# Mutating a minibinder against a pyridoxamine 5'-phosphate oxidase family protein

The target is a pyridoxamine 5'-phosphate oxidase family protein from Curtobacterium.

Target sequence: MEAAATGPSNEAKDPRAQGAGGLDANPLDELVVTLDADQCWERLHRSRIARVAFRTQESLEIIPVNYVTETRKLAFATSSSVILDAVHSGREILMEVDEHDGWTAWSVVARGTAHIPDTRHVTAQRIRSMLATPKRATVVLEPTSVTGRLFDQAAP

Starting binder sequence: MSKEEIKELAKLIAKEIKEIDKEYKVPELKGQLTYNIFDGEYELWFSFLDGKGTPHIIPIFLEGSVSKEDAKELLEAVVEYFNENYANN

Backbone model:
């Protein structure tokens, strides 16, 4: 199949070729990379803290949580009634993670609905004198969407 | 904590985890030292996949003044003991 390699658009019509006399708002577009799914999961696996976001009837909530990743799923343990209510109600959950190191920055957003796995009744009586096992539910997000961006900042 | 105390506590924790999920065939237990920014304390999060590939997290909250270094040593001891004695490979 032949493709027209040079289409009707040319450098004279390319908006990217415009040189504004002042600051061009787009030099950062060349430094921003859209991450594919594998790259997103690699970053999610290395990080520890996400922000969970969801709607309630009267508010938008954002709550930091620790999390783990396994098999393209995110999981965290919580006793938060507001999070658990959102999960039980089938509301969309977003989990956002970002990091930077002075040279690069990235962010990943995973979204979908979450569930609480079926679990046996758990007891901590045998170790409570030195430890507590808080009654927390595991929330598992199997995302329907994972999107990410990376900004490569070679300077200052 | 002494190394002996950490070792004995690790065995107790590993046994408790086994009792919680004794019906799952846990191929590998993983551990993560977690800082609960709301309570300002370290927690040990132990995780595994069940037979359906669903992750489970067993958080263990350390009471008292356990240092970060002791918490990390305890975490590693639990994971090692569980995987040597209870995990299904």
């Amino acid at each position: 199949m032949e493709a027209a390699a040079t289409g009707p658009s040319n450098e004279a019509k390319d908006p990217r070729a415009q040189g504004a006399g002042g600051l061009d708002a787009n030099p950062l577009d060349e430094l921003v990379v859209t991450l594919d799914a594998d790259q997103c999961w690699e970053r999610l696996h290395r990080s520890r803290i996400a922000r969970v976001a969801f709607r309630t009837q009267e508010s938008l909530e954002i709550i930091p949580v620790n999390y783990v990743t396994e098999t393209r799923k995110l999981a965290f343990a919580t006793s938060s009634s507001v999070i658990l209510d959102a999960v039980h109600s089938g509301r969309e959950i977003l989990m956002e993670v970002d990091e930077h190191d002075g040279w690069t920055a990235w962010s990943v957003v995973a979204r979908g609905t979450a569930h609480i796995p079926d679990t046996r009744h758990v007891t901590a009586q045998r170790i409570r004198s030195m430890l507590a096992t808080p009654k927390r539910a595991t929330v598992v997000l199997e995302p329907t969407s994972v999107t990410g961006r990376l900004f490569d900042q070679a300077a200052p | 904590m002494s190394k002996e105390e950490i070792k004995e506590l690790a065995k107790l924790i590993a046994k408790e985890i086994k009792e919680i999920d004794k019906e799952y065939k846990v191929p590998e237990l993983k551990g993560q030292l977690t800082y609960n920014i709301f309570d300002g304390e370290y927690e040990l999060w132990f995780s595994f996949l069940d037979g359906k590939g669903t992750p489970h997290i067993i958080p263990i909250f350390l009471e008292g003044s356990v240092s970060k270094e002791d918490a990390k040593e305890l975490l590693e001891a639990v994971v090692e003991y569980f995987n040597e004695n209870y995990a299904n490979n």

All structures and binding effects described here are predicted by computation; none has been measured.

## Round 1: Glu19Leu and Glu63Gln

Binder Glu19, in the first helix, grazes target Arg126, while loop residue Glu63 brushes target Met130 and Ala132. The variant ties in silico with the parent sequence, which stays. Leu19 makes no lasting contact. Gln63 hydrogen-bonds to target Met130, backbone to backbone, but binder Tyr35 loses its bond to target Asn66, perhaps cancelling the gain.

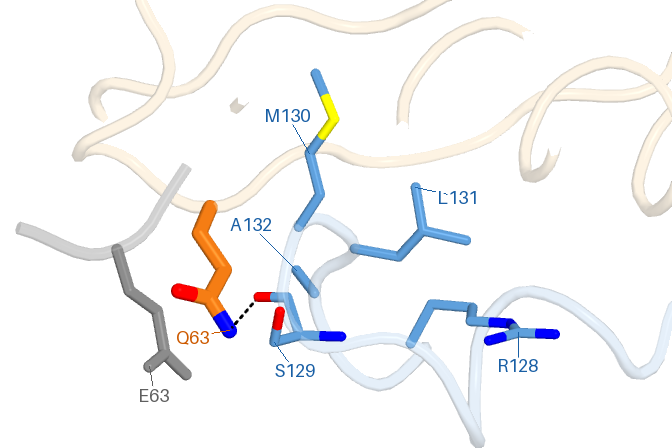
Glu63Gln near target Met130 and Ala132, with the old side chain gray, the new one orange and target residues blue. Only one of the repeated predictions is pictured each time, with dashes for its possible hydrogen bonds; the text goes by what most predictions agree on, which may be fewer bonds.

## Round 2: Asp39Glu

Asp39, in a binder loop, only just reaches target Arg136. Lengthening it leaves the score about level, and the mutation is set aside. Glu39 finds no steady partner in this pose.

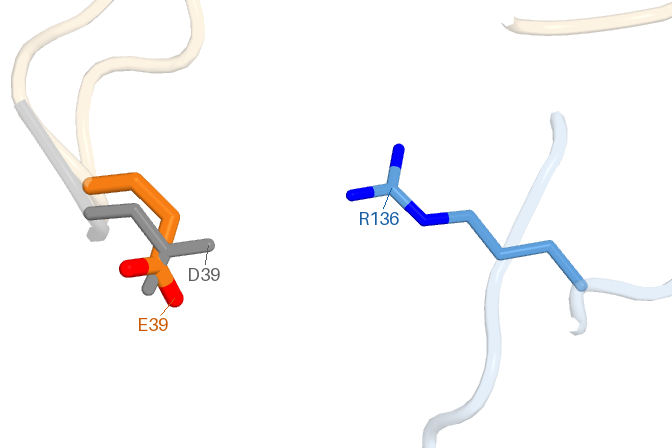
Asp39Glu beside target Arg136.

## Round 3: Trp45Tyr

Trp45, on the binder's second strand, lies against target Asn66, Tyr67, Phe76 and Ala77. Tyrosine underperforms in silico, so tryptophan stays. The variant cannot be placed confidently, which suggests that the smaller, more polar ring covers this patch less well than the indole.

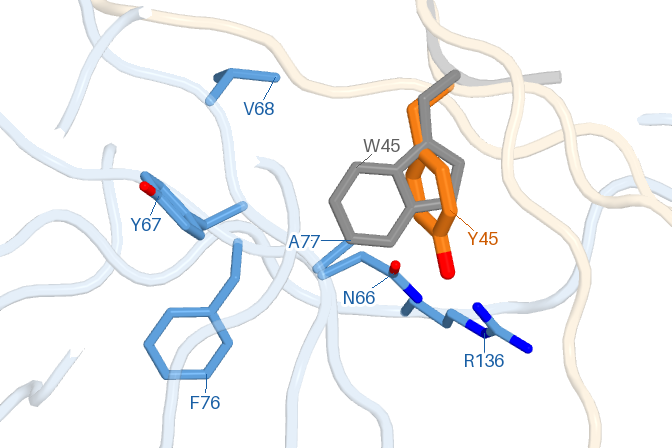
Trp45Tyr, overlaid on the parent pose, with target Asn66, Tyr67, Phe76 and Ala77.

## Round 4: Glu16His and Gln32Trp

Binder Glu16, in the first helix, touches target Ile127; Gln32, on the first strand, meets target Arg48 and hydrogen-bonds to the Tyr67 backbone. The pair is far inferior by the score and is dropped. No reliable pose emerges. Tryptophan may crowd the target strand, but the histidine could equally be responsible.

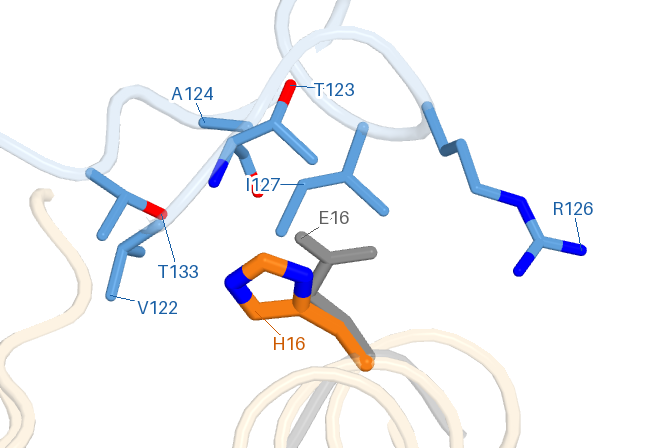
Glu16His, overlaid on the parent pose, near target Val122, Thr123 and Ile127.

## Round 5: Ile20Phe and Glu23Gly

On the binder, helical Ile20 skims target Val122, and loop residue Glu23 has no steady partner. The result is a draw by the score, leaving the parent sequence in place. Phe20 rests on target Arg120 in a shifted pose, but lost first-strand contacts may offset that.

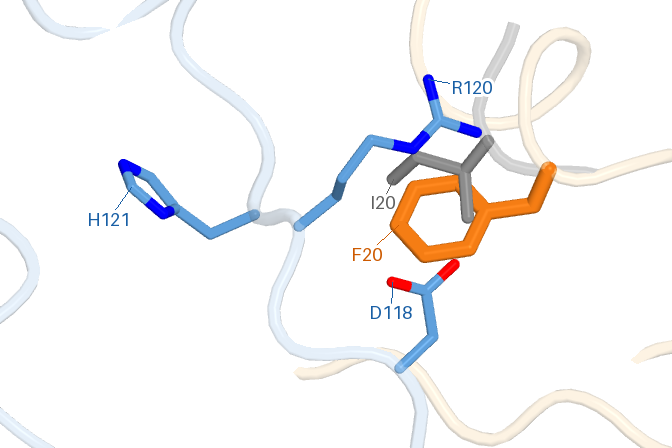
Ile20Phe near target Asp118, Arg120 and His121, with the old binder overlaid on the new pose.

## Round 6: Tyr24Thr and Glu63Ala

Binder loop residue Tyr24 hydrogen-bonds to the backbone of target Asp118, and Glu63 lightly touches target Met130 and Ala132. This variant performs comparably in silico and is not kept. The pose moves, Thr24 disengages, and Ala63 makes the Met130 backbone bond seen with glutamine, so that bond apparently needs no long side chain.

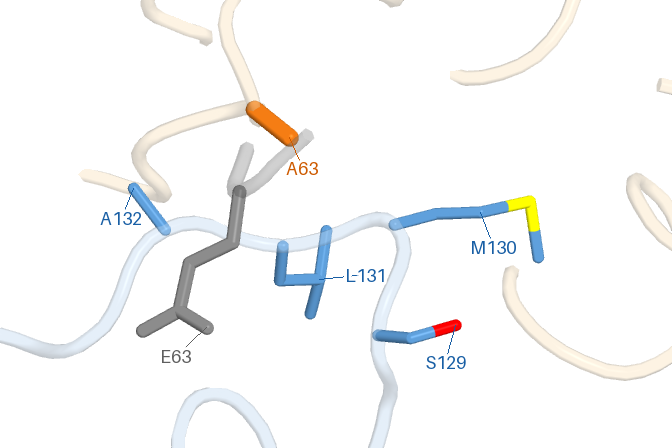
Glu63Ala beside target Met130 and Ala132, with the old binder overlaid on the new pose.

## Round 7: Ile20Glu and His56Asp

Binder Ile20 has only marginal contact with target Val122, while His56, on the third strand, leans on target Pro117. The score hardly moves, and the parent sequence stands. Glu20 and Asp56 form salt bridges with target Arg120 and Lys73, respectively. These may merely compensate for contacts that binder Ile13 and Gln32 lose as the pose shifts.

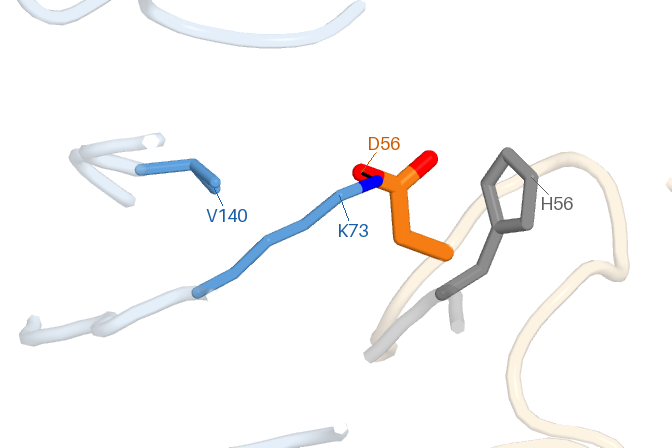
His56Asp near target Lys73 and Val140, with the old binder overlaid on the new pose.

## Round 8: Thr54Met and Ile57Leu

On the binder's third strand, Thr54 touches target Pro117, and Ile57 sits among target Val68, Ala75, Phe76, Ala77 and Thr138, with a backbone bond to the last. The variant matches the parent sequence in silico without replacing it. Met54 has no steady contact and Leu57 reaches only target Glu70. The binder resettles, however, and a new backbone bond from its Ile37 to target Asn66 may help make up the difference.

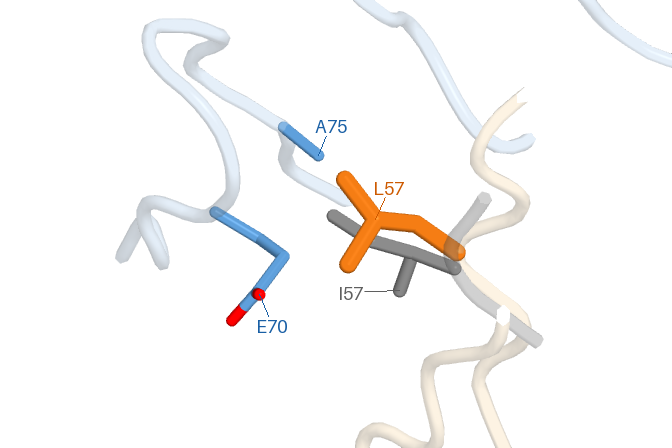
Ile57Leu near target Glu70 and Ala75, with the old binder overlaid on the new pose.

## Round 9: Lys30His and Pro59Glu

Binder Lys30, on the first strand, forms a salt bridge with target Glu70; Pro59, on the third, rests against target Arg136. Together the mutations underperform badly in silico and are discarded. The pose is uncertain. Losing the charge pair, the proline's backbone restraint, or both could account for the drop.

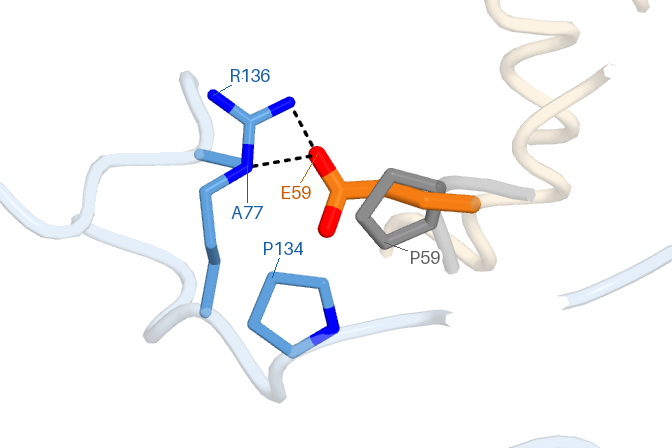
Pro59Glu with target Ala77, Pro134 and Arg136.

## Round 10: Glu43Met and Leu49His

On the binder's second strand, Glu43 pairs with target Arg136 and Leu49 touches target Glu70. By the score the variant is inferior, so it is left behind. In a shifted pose, Met43 meets target Ala77 and His49 adds a hydrogen bond to target Thr71. The missing salt bridge is a plausible cost, though it is not tested alone.

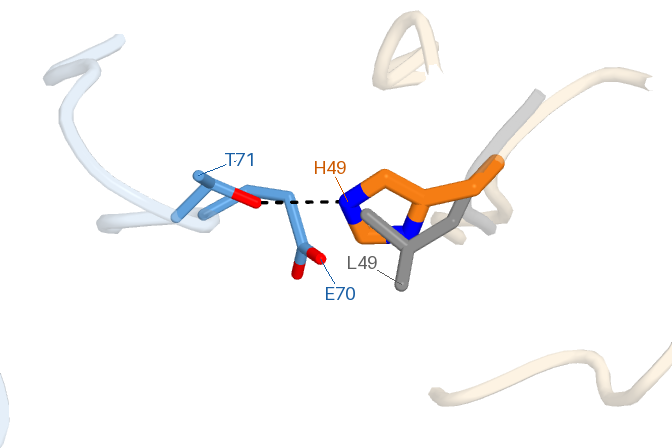
Leu49His beside target Glu70 and Thr71, with the old binder overlaid on the new pose.

## Round 11: Asp21Ser

Asp21, in the binder's first helix, has no persistent target contact. Serine outperforms it in silico and enters the parent sequence. Ser21 has no partner either, so its own contacts do not explain the gain. Elsewhere, binder Glu63 acquires a salt bridge to target Arg126 and a backbone bond to Met130.

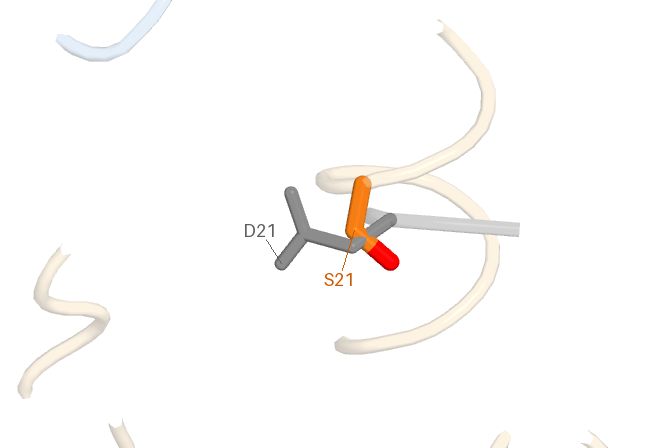
Asp21Ser, with no target residue close enough to draw.

## Round 12: Pro59Trp and Glu63Tyr

Binder Pro59 now contacts target Pro134 and Arg136, while Glu63 holds target Arg126 and Met130. The double mutant is far inferior by the score and is rejected. It has no dependable pose. Both variants that replace Pro59 fare poorly, hinting that its compact ring matters, although each carries a second mutation.

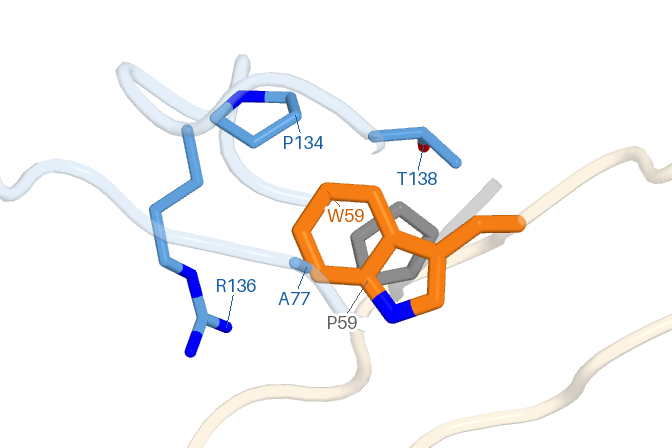
Pro59Trp among target Ala77, Pro134, Arg136 and Thr138.

## Round 13: Tyr24Glu and Glu43Ile

Binder Tyr24 hydrogen-bonds to target Asp118, and Glu43 bridges to target Arg136. In silico this pair underperforms by a wide margin, and neither mutation is retained. Without a trustworthy pose, the reason is conjecture: Glu24 could repel target Asp118, and Ile43 cannot pair with the arginine's charge.

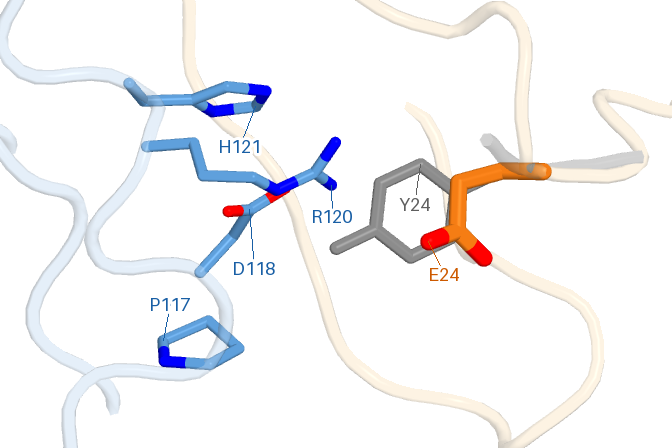
Tyr24Glu, overlaid on the parent pose, near target Pro117, Asp118 and Arg120.

## Round 14: His56Tyr and Glu63Asp

Binder His56 touches target Pro117, and Glu63 engages target Arg126 and Met130. The variant proves greatly inferior by the score, so the parent sequence holds. Its placement is unresolved. Tyrosine may be too bulky where aspartate is tolerated, or the shorter Asp63 may fit its loop poorly.

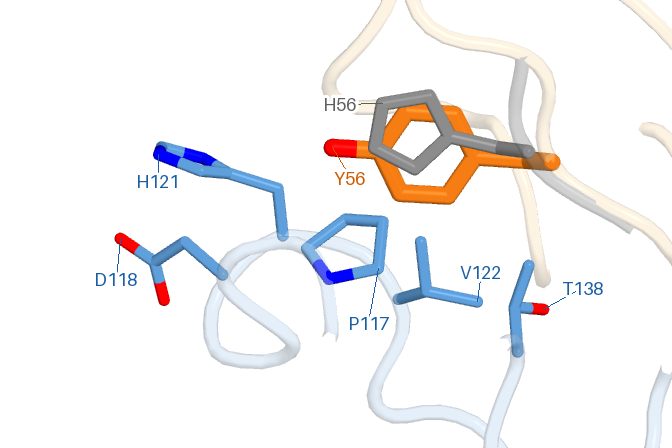
His56Tyr with target Pro117, His121 and Thr138.

## Round 15: Asp39Glu and Ile57Phe

Binder Asp39 lacks a steady partner, while Ile57 covers target Val68, Ala75, Phe76, Ala77 and Thr138. The combination is superior by the score and becomes the parent sequence. The pose shifts: Phe57 spreads across target Val68, Glu70, Lys73, Ala75 and Val140, and Glu39 reaches target Arg136. A flat ring probably suits this sheet surface. Asp39Glu alone is neutral in round 2, which points toward Phe57, but the parent differs and the two may cooperate.

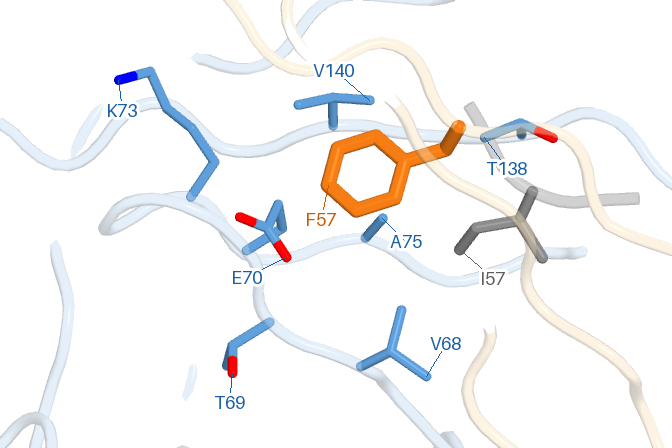
Ile57Phe against target Val68, Glu70, Lys73, Ala75 and Val140.

## Round 16: Leu62Trp and Glu63Pro

Leu62, ending the binder's third strand, only grazes target Met130, Leu131 and Ala132; Glu63 contacts all three and bonds to the Met130 backbone. The variant outperforms the parent sequence in silico, and both mutations carry forward. Trp62 settles on target Leu131, and Pro63 on Leu131 and Ala132, while binder Phe61 gains target Pro134. Nonpolar packing along this loop seems to outweigh the lost hydrogen bond, though neither mutation can be credited alone.

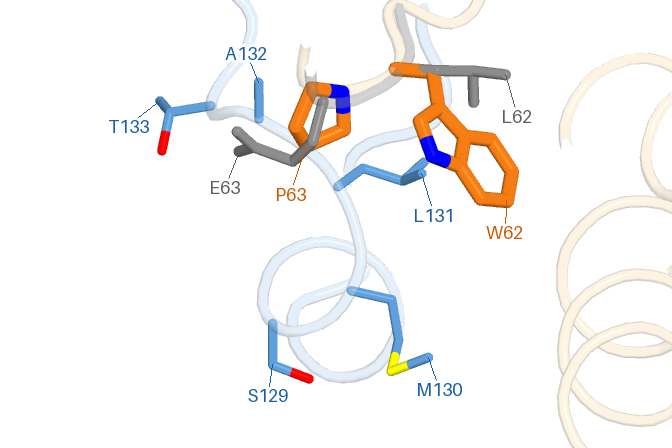
Leu62Trp and Glu63Pro beside target Met130, Leu131 and Ala132.

## Round 17: Thr34Met and Phe38Glu

Binder Thr34, on the first strand, brushes target Arg48, Asn66 and Val68; loop residue Phe38 lies on target Ile49, Pro64, Val65 and Asn66. The pair underperforms in silico and is not adopted. Met34 contacts target Asn66, Tyr67 and Val68, while Glu38 hydrogen-bonds to target Thr78, Ser79 and the Ser80 backbone. Those bonds may not repay the cost of desolvating a carboxylate and giving up the aromatic packing.

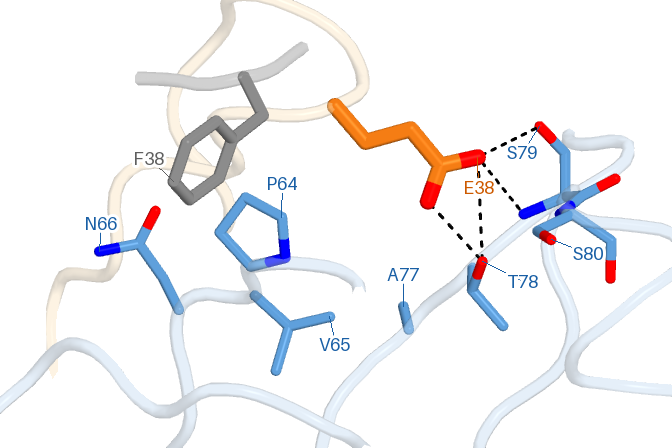
Phe38Glu with target Pro64, Asn66, Thr78 and Ser79.

## The design with Asp21Ser, Asp39Glu, Ile57Phe, Leu62Trp and Glu63Pro

The best design is the round 16 variant, which is far superior to the start by the score and has a confidently predicted interface.

Final binder sequence: MSKEEIKELAKLIAKEIKEISKEYKVPELKGQLTYNIFEGEYELWFSFLDGKGTPHFIPIFWPGSVSKEDAKELLEAVVEYFNENYANN

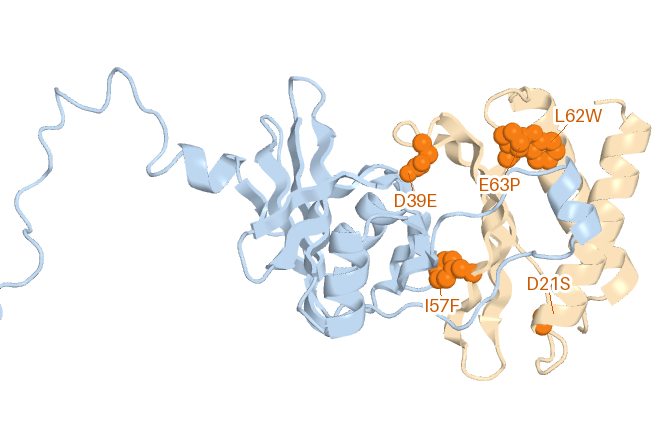
The final complex, with the target pale blue, the binder pale orange and side chains that differ from the start as orange spheres.

## What this target wants from a binder

The predictions favor aromatic cover for the target's strands: binder Trp45 and Phe57 over the surface around target Val68 and Ala75, and binder Phe38 by target Ile49 and Pro64. Along the target loop from Leu131 to Pro134, they favor the nonpolar rings of binder Phe61, Trp62 and Pro63. The binder's first helix adds Leu9, Leu12 and Ile13 around target Ile127 and Met130, while its Glu16 bonds to the target backbone at Thr123 and Ala124.

Complementary polar groups complete the modelled interface. Binder Lys30 pairs with target Glu70, binder Glu41 and Glu43 pair with target Arg136, and binder Gln32 bonds to the backbone of target Thr69. Serine is preferred to aspartate at binder position 21, without any direct contact.

The clearest change to avoid is Trp45Tyr. Paired mutations also argue, less conclusively, against removing the binder's charges at 30 and 43, replacing Pro59, putting bulky rings at 32 or 56, or placing acids at 24 or 38. An added hydrogen bond or salt bridge does not ensure better predicted binding, especially when existing packing is lost along the way.